# Mutating a minibinder against a Bacillales glutaredoxin

The surface this binder covers is made mostly of loops, bordered by helices and a strand, and it mixes hydrophobic side chains with polar and charged ones. It belongs to a glutaredoxin family protein from Bacillales.

Target sequence: MENQKVEIYTTKTCPDCKAAKEFLSSHSISYIENDIEDDSKNMDNLIALTGKHIVPTIKFGDEVFIGFSINREKIESLLT

Starting binder, 89 residues: SNRELRRILLLVLKNVRYFLREGSIDEREVERVGNEFVRWIKKNGADEELMDIFLFFHYQLPQLHLAPRSDAEEIVRKAENYVKKLENQ

Predicted starting complex, target first:
């Protein structure tokens, strides 16, 4: 089974970010958390990736999802 | 329905305009409207412009430090145009 690199862009007080992290952990998916409040490079990378100041943004390899809950079903389909 | 979407977008406009005037939001109202918007989009789908409006309103605006005033002004214009398109159908 091929593991894809998973990155998530977050803030500290983002409820959908918490939901996204719980989802990834519940599926035993390792991910890199890029908190955009901790490092301006994380904000720069997020804008380069999506053009938007939106968290959570989840990168599954080359696939990028802006928002978790709105995309949950699509993300689940990638895991099966 | 387009009538339901129009009502949602008018509420979006009300809250984004409030933010532009006051620099703050009614957090409960913004969350409530955002959840209605999520339900509508899951049922009906959304084109790119509608998705841009939704993503700002539901994911950027509630995190005020992520909601630049210039983004909010653009979203008002997009939402106004979208409402006009719905009225012409």
């Amino acid at each position: 089974m091929e593991n894809q690199k998973v990155e998530i862009y977050t803030t500290k007080t983002c409820p959908d970010c918490k939901a996204a992290k719980e989802f990834l952990s519940s599926h035993s998916i390792s991910y890199i958390e890029n908190d955009i409040e901790d490092d301006s490079k994380n904000m720069d990378n997020l804008i380069a990736l999506t053009g938007k100041h939106i968290v959570p943004t989840i990168k599954f390899g080359d696939e990028v999802f802006i928002g978790f809950s709105i995309n949950r079903e699509k993300i689940e389909s990638l895991l099966t | 329905s387009n009538r339901e979407l129009r009502r949602i977008l008018l509420l979006v406009l009300k809250n984004v305009r409030y933010f532009l005037r006051e620099g703050s939001i009614d957090e409960r109202e913004v969350e409530r409207v955002g959840n209605e918007f999520v339900r509508w989009i899951k049922k009906n789908g959304a084109d790119e412009e509608l998705m841009d409006i939704f993503l700002f309103f539901h994911y950027q605006l509630p995190q005020l430090h992520l909601a630049p005033r210039s983004d909010a002004e653009e979203i008002v214009r997009k939402a106004e145009n979208y409402v006009k398109k719905l009225e012409n159908q």

All structures and outcomes here are computed predictions, and none has been measured. A script picks the mutations, and each mutant is compared with the baseline, meaning the best design so far. The starting binder cannot be placed reliably on the target, so it has no contacts to go on.

## 1. K78M

Binder K78, in helix 4, has no known partner and becomes methionine. The modelled interaction is about the same. Removing this charge leaves the binder without a defined position, and the baseline stands.

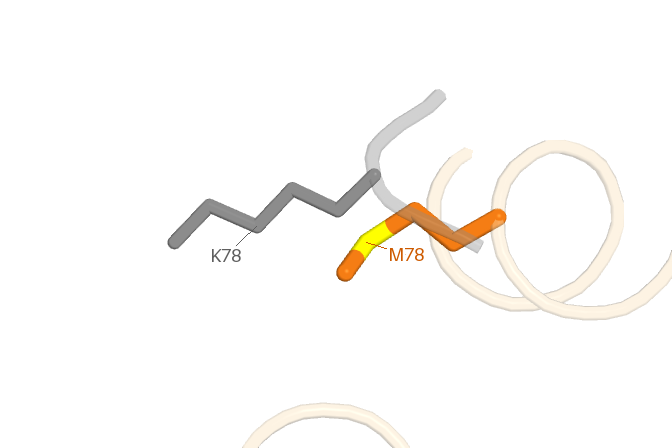
K78M, with no target residue near enough to draw; close-ups show the old side chain in gray, the new in orange and target residues in blue. Here and below, any dashes link polar atoms that lie close in one sampled model; the text goes by what most predictions agree on, which may be fewer bonds.

## 2. D52N

This mutation neutralizes binder D52 in helix 3, whose contacts are likewise unknown. Little changes in the modelled interaction. Placement is still uncertain, so the mutant says little about this charge and is dropped.

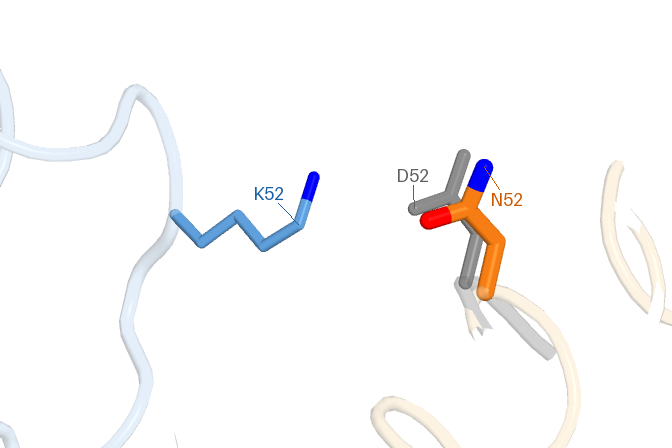
D52N with target K52.

## 3. H65N

Binder H65, a loop residue with no assignable contacts, becomes the smaller asparagine. Again the modelled interaction holds level. No dependable binding mode appears, and histidine stays.

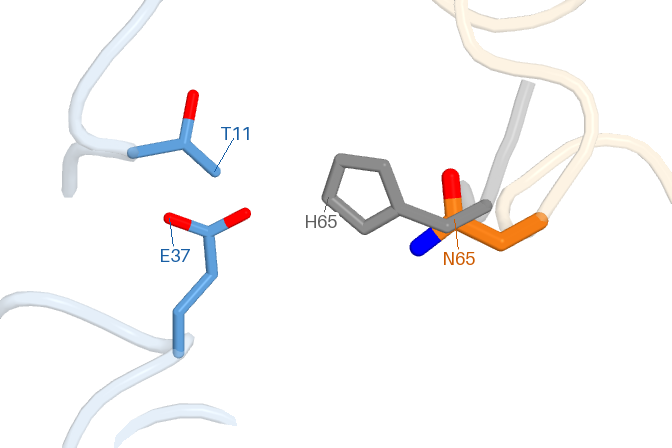
H65N with target T11 and E37.

## 4. D52Y and L55I

In helix 3 of the still unplaced binder, D52 becomes aromatic and L55 becomes beta-branched. The modelled interaction gets weaker. With neither design reliably positioned, no contacts explain why, and both mutations are discarded.

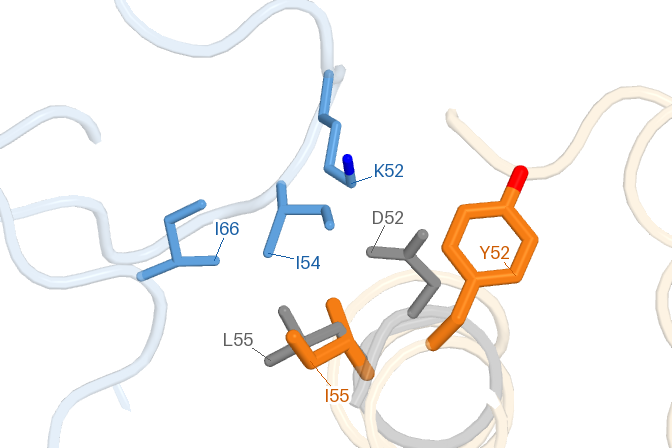
L55I and D52Y with target K52, I54 and I66.

## 5. V38E and F57H

Two hydrophobic binder residues without known partners turn polar: V38 in helix 2 and F57 in helix 3. The modelled interaction gets far stronger, and this mutant becomes the baseline.

The binder now has a defined position. E38 hydrogen bonds to target S69 and the backbone of I70, and rests against both residues. H57 makes no consistent target contact. A carboxylate is a good acceptor for hydroxyl and backbone NH groups at the start of a helix, so E38 is the tempting explanation, but H57 could contribute through the binder's own fold.

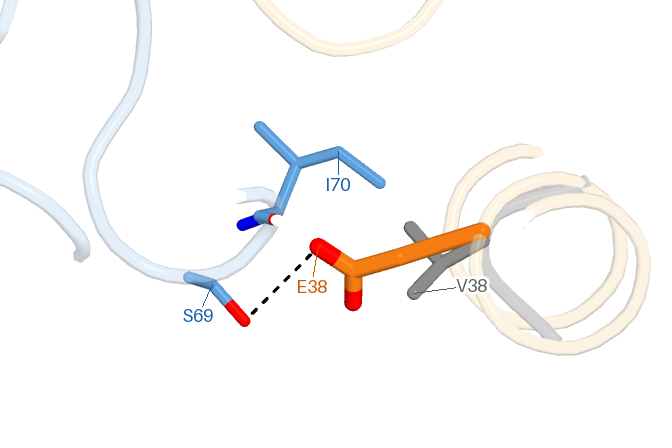
V38E with target S69 and I70.

## 6. K42R and L55Q

Binder K42, in helix 2, forms a salt bridge with target E73, hydrogen bonds to the S69 backbone and lies against I70. Binder L55 sits on target I54 and I66. Lengthening the first and making the second polar leaves the modelled interaction far weaker.

The binder loses its defined position. Arginine keeps the charge but may not fit lysine's geometry, while glutamine is a poorer partner for isoleucines. Either could be responsible, and neither is kept.

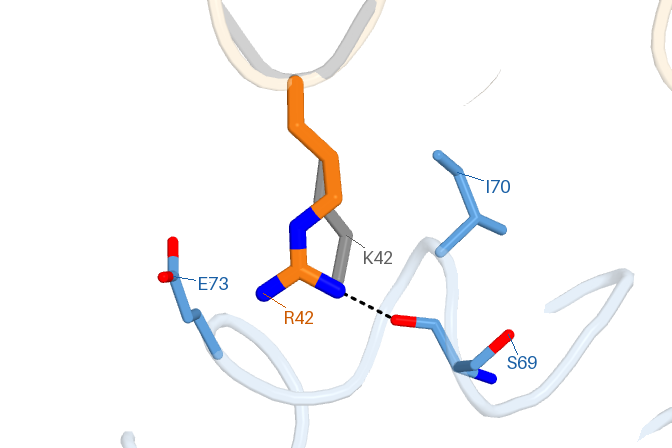
K42R with target S69, I70 and E73.

## 7. E31R

This reverses the charge of binder E31, a helix 2 residue with no persistent target contact. The modelled interaction gets stronger, and R31 joins the baseline.

Arginine makes no persistent contact either, so the contacts don't explain the gain. Longer-range electrostatics or an effect within the binder is possible.

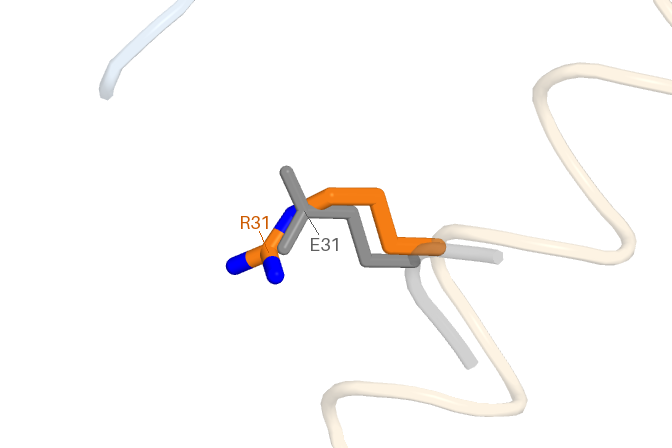
E31R, with no target residue within drawing range.

## 8. E38T and Y59F

Binder E38 hydrogen bonds to target S69 and the I70 backbone. Binder Y59, in helix 3, nestles against target D16, I54, G67 and I70, and hydrogen bonds to S69 and the backbones of S69 and I70. Shortening E38 and removing the hydroxyl of Y59 makes the modelled interaction much weaker.

No reliable placement survives, and the mutant is rejected. Threonine probably lacks the reach of glutamate, and phenylalanine cannot reproduce the hydroxyl's bonds. This suggests that the polar network around target S69 matters, without separating the two contributions.

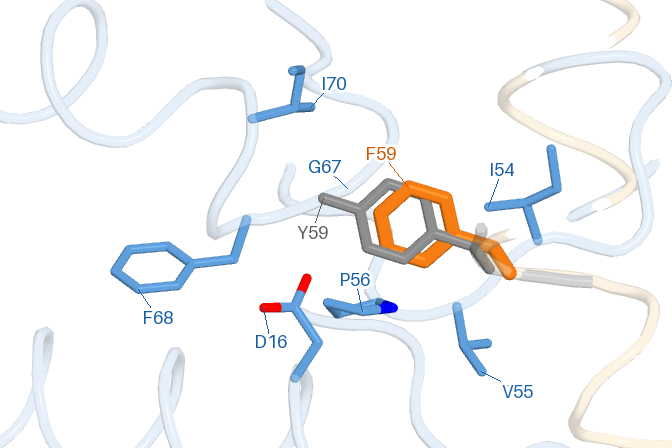
Y59F with target D16, I54, V55, P56, G67, F68 and I70.

## 9. K42E and Y59T

Here binder K42, the partner of target E73, turns acidic, and Y59 trades the ring lying against target I54 and G67 for a short side chain. The result is a far weaker modelled interaction.

The binder's position becomes uncertain. E42 would be expected to repel E73, and threonine's hydroxyl is probably too close to its own backbone to reach S69. The baseline stands.

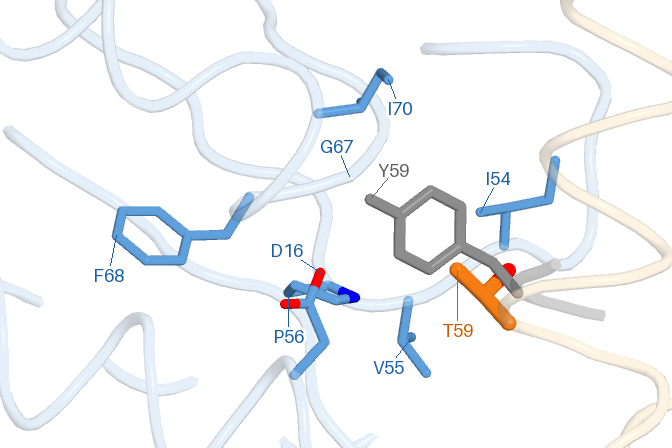
Y59T with target D16, I54, V55, P56, G67, F68 and I70.

## 10. L55K and D71N

Binder L55, now touching target K52, I54 and I66, becomes lysine. Binder D71, in helix 4, only grazes target H53 and loses its charge. The modelled interaction weakens.

K55 still lies against I54 and I66 and adds a hydrogen bond to the I66 backbone, but loses the K52 contact. N71 has no lasting partner. Lysine's aliphatic stem seems to stand in partly for leucine, though a positive charge near target K52 may be costly. D71N could share the blame, and both are dropped.

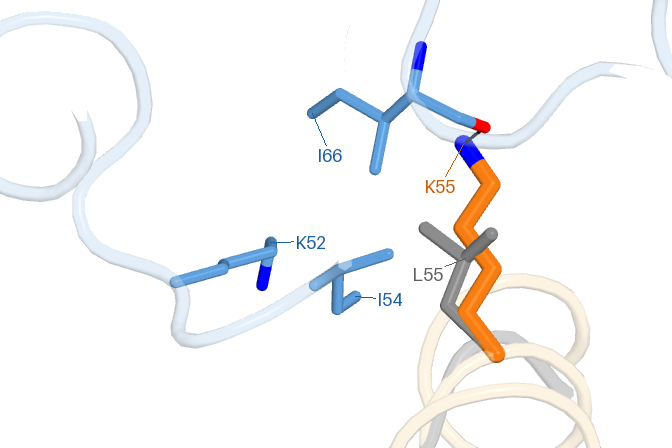
L55K with target K52, I54 and I66.

## 11. Q60A

Binder Q60, in helix 3, leans on target H53 and is trimmed to alanine. This time the modelled interaction gets stronger, and the mutation is carried forward.

A60 only brushes target H53 and I54. Glutamine may have crowded this loop, and alanine also favors a helix. Either way, less contact at one position can go with a better design.

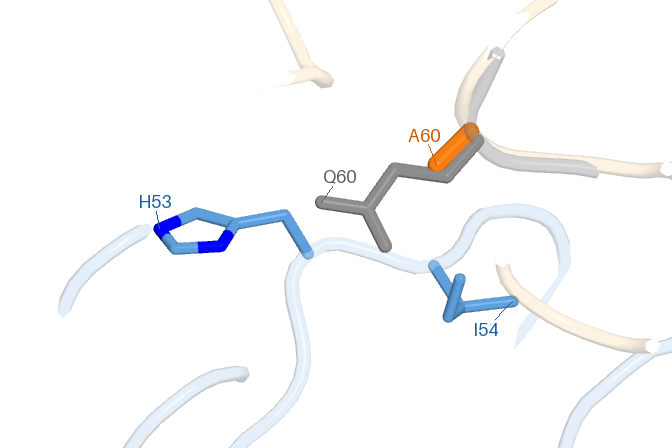
Q60A with target H53 and I54.

## 12. F54L and L55Y

These neighbors in binder helix 3 cover different spots: F54 meets target I70, while L55 meets K52, I54 and I66. With the first smaller and the second larger, the modelled interaction gets far weaker.

The mutant cannot be placed with confidence and is discarded. Tyrosine may be too bulky for leucine's space, or leucine may cover I70 less well than a ring does.

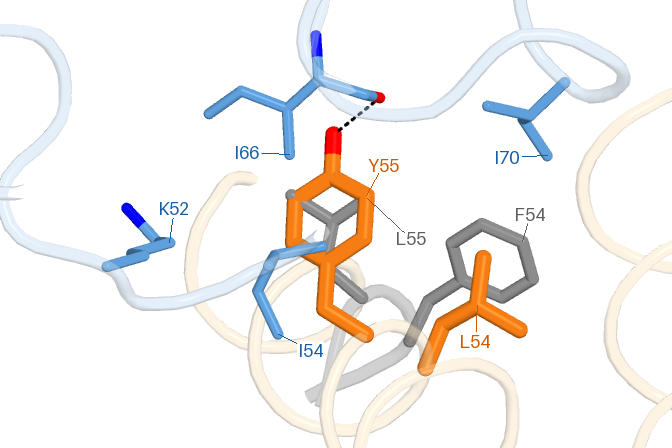
L55Y and F54L with target K52, I54, I66 and I70.

## 13. H58F and H65R

Binder H58, in helix 3, has only a glancing contact with target S69, and binder H65 hydrogen bonds to target E37. Replacing them gives a weaker modelled interaction.

R65 forms a salt bridge with E37, while F58 has no regular partner. Elsewhere, binder E38 loses its packing against S69 and I70, and Y59 loses its bond to the S69 side chain. The new salt bridge apparently cannot offset that disturbance, whichever mutation causes it. Both histidines stay.

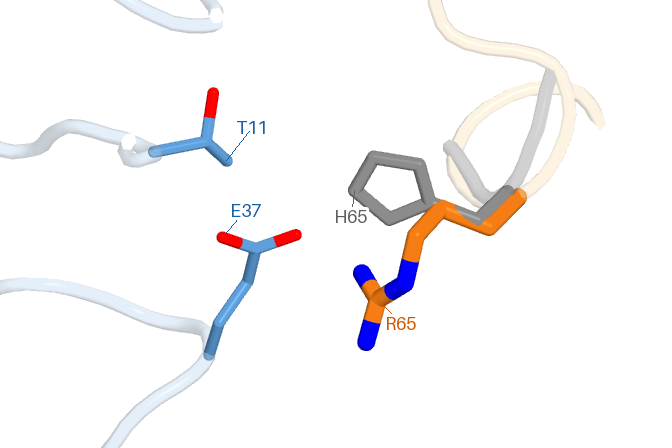
H65R with target T11 and E37.

## 14. L11E

Binder L11, in helix 1, has no sustained target contact and becomes acidic. The modelled interaction is essentially unchanged. E11 finds no partner either, which fits a position outside the interface, and the baseline keeps leucine.

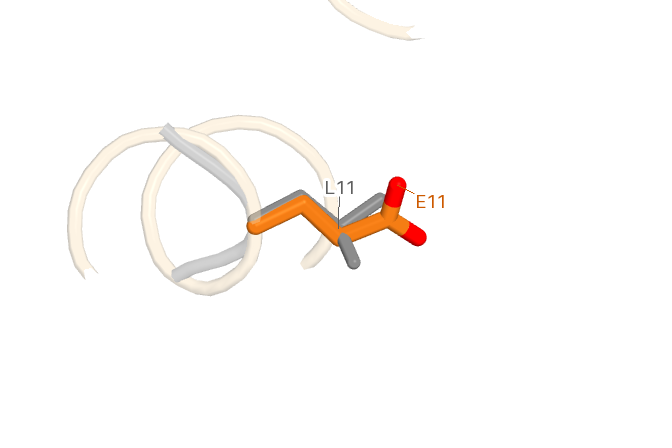
L11E, with no target residue close enough to show.

## 15. E38K and D71R

Two binder acids become bases: E38, bonded to target S69 and the I70 backbone, and D71, which in this baseline hydrogen bonds to target H53. The modelled interaction weakens sharply.

The binding mode is no longer defined, and the mutant is rejected. Lysine cannot accept hydrogen bonds as glutamate does, which fits a need for an acceptor at 38, although R71 may also sit badly beside H53.

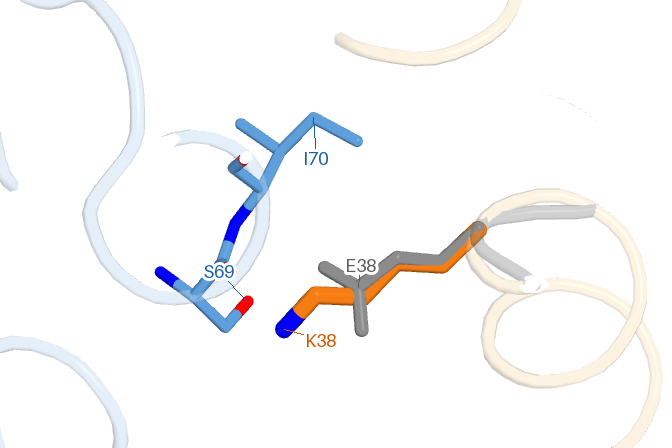
E38K overlaid on the baseline's pose, with target S69 and I70.

## 16. V16I and L64Y

Binder V16, in helix 1, and L64, in a loop, both lack consistent target contacts and both grow larger. The modelled interaction gets stronger, making this the new baseline.

Neither new residue engages the target steadily. However, binder L66 gains contact with target M43, while binder L55 loses contact with K52. A small adjustment of the loop or the binder's packing is plausible, but neither mutation can be credited alone.

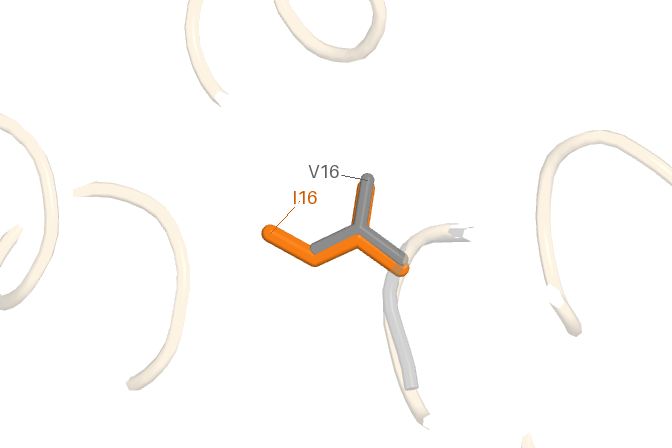
V16I, with no target residue near enough to include.

## 17. F54L and A67S

Binder F54, against target I70, becomes leucine, this time alongside serine at A67, a loop residue just skimming target H53. The modelled interaction gets weaker, and neither is retained.

L54 still meets I70, S67 settles against H53, and binder L66 gains target T11. But binder I41 loses I70, and Y59 loses both target P56 and its bond to the S69 side chain. The ring at 54 may support this cluster, although A67S is not ruled out. Since the binder stays positioned here, L55Y probably contributes to the larger loss in mutant 12.

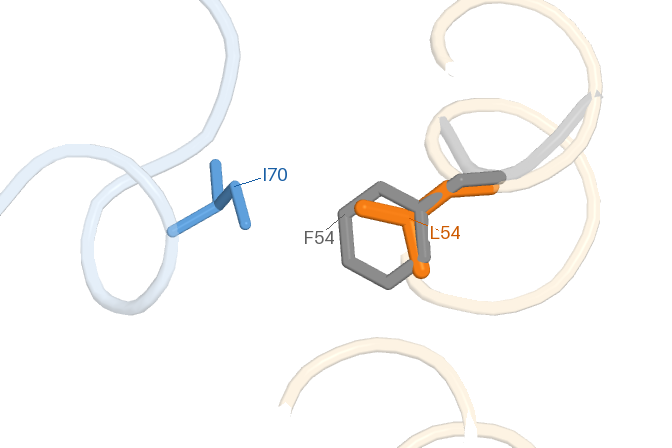
F54L with target I70.

## 18. F54W and Y59E

Binder F54, beside target I70, grows to tryptophan. Binder Y59, contacting target D16, I54, P56, G67, S69 and I70, becomes glutamate. The modelled interaction is far weaker.

Reliable placement is lost, as in the earlier mutants that replace Y59. Glutamate lacks the ring and would bring a negative charge near target D16, while tryptophan may crowd I70. The baseline stands.

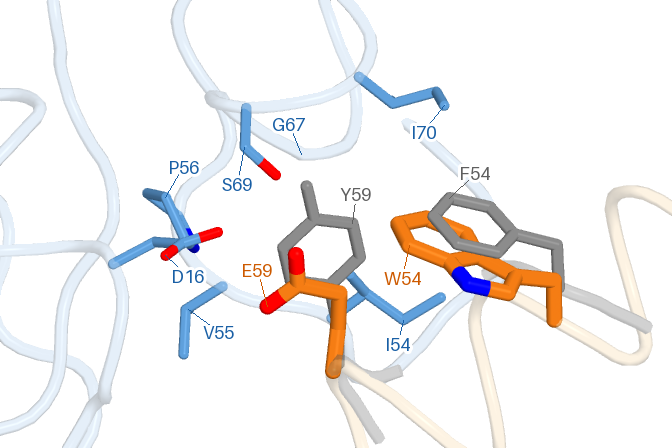
Y59E and F54W with target D16, I54, V55, P56, G67, S69 and I70.

## 19. Q63G and L66M

In the binder's loop, Q63 hydrogen bonds to target T11 and rests on V55, and L66 touches target I36, E37 and M43. After both mutations, the modelled interaction gets much weaker.

G63 keeps no steady contact, and M66 retains only I36. Glycine removes the bonding side chain and may loosen the loop, while methionine may fit less snugly than branched leucine. Both are discarded.

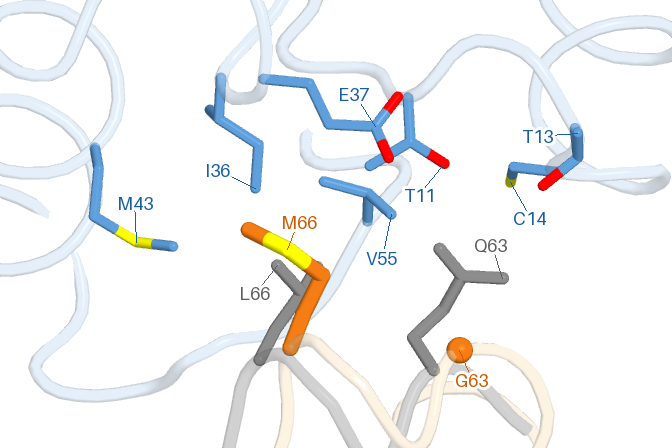
L66M and Q63G with target T11, T13, C14, I36, E37, M43 and V55.

## What this target wants from a binder

The best design is mutant 16, which carries V16I, E31R, V38E, F57H, Q60A and L64Y. Its modelled interaction is far stronger than that of the starting binder, and its interface is confidently predicted.

Final sequence: SNRELRRILLLVLKNIRYFLREGSIDEREVRRVGNEFERWIKKNGADEELMDIFLFHHYALPQYHLAPRSDAEEIVRKAENYVKKLENQ

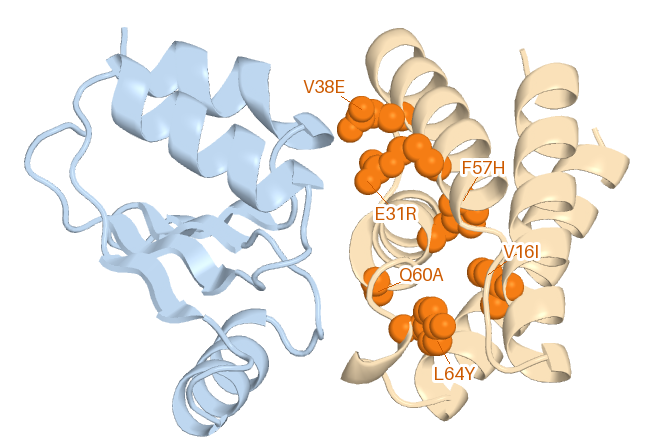
The final complex, with the target in pale blue, the binder in pale orange and side chains that differ from the start as orange spheres.

The predictions favor a binder anchored on target S69 and I70. That calls for an acceptor with glutamate's reach at binder position 38, tyrosine at 59 for both ring and hydroxyl, and lysine at 42 to pair with target E73. Binder I41, M51 and F54 give target I70 hydrophobic cover, L55 meets target I66, and D52 forms a salt bridge with target K52.

Along the binder's loop, the predictions favor keeping Q63 bonded to target T11, H65 bonded to target E37, and L66 against target I36 and M43. Near target H53, which binder P68 touches, alanine is preferred to glutamine at 60.

They disfavor mutants that reverse the charge at binder 38 or 42, replace Y59, resize F54, make L55 polar or bulky, or strip the loop's contacts. These warnings come from paired mutations, so each is tentative for a single position. An added salt bridge or hydrogen bond does not guarantee a predicted gain, while positions without direct contact, such as 31, are worth exploring.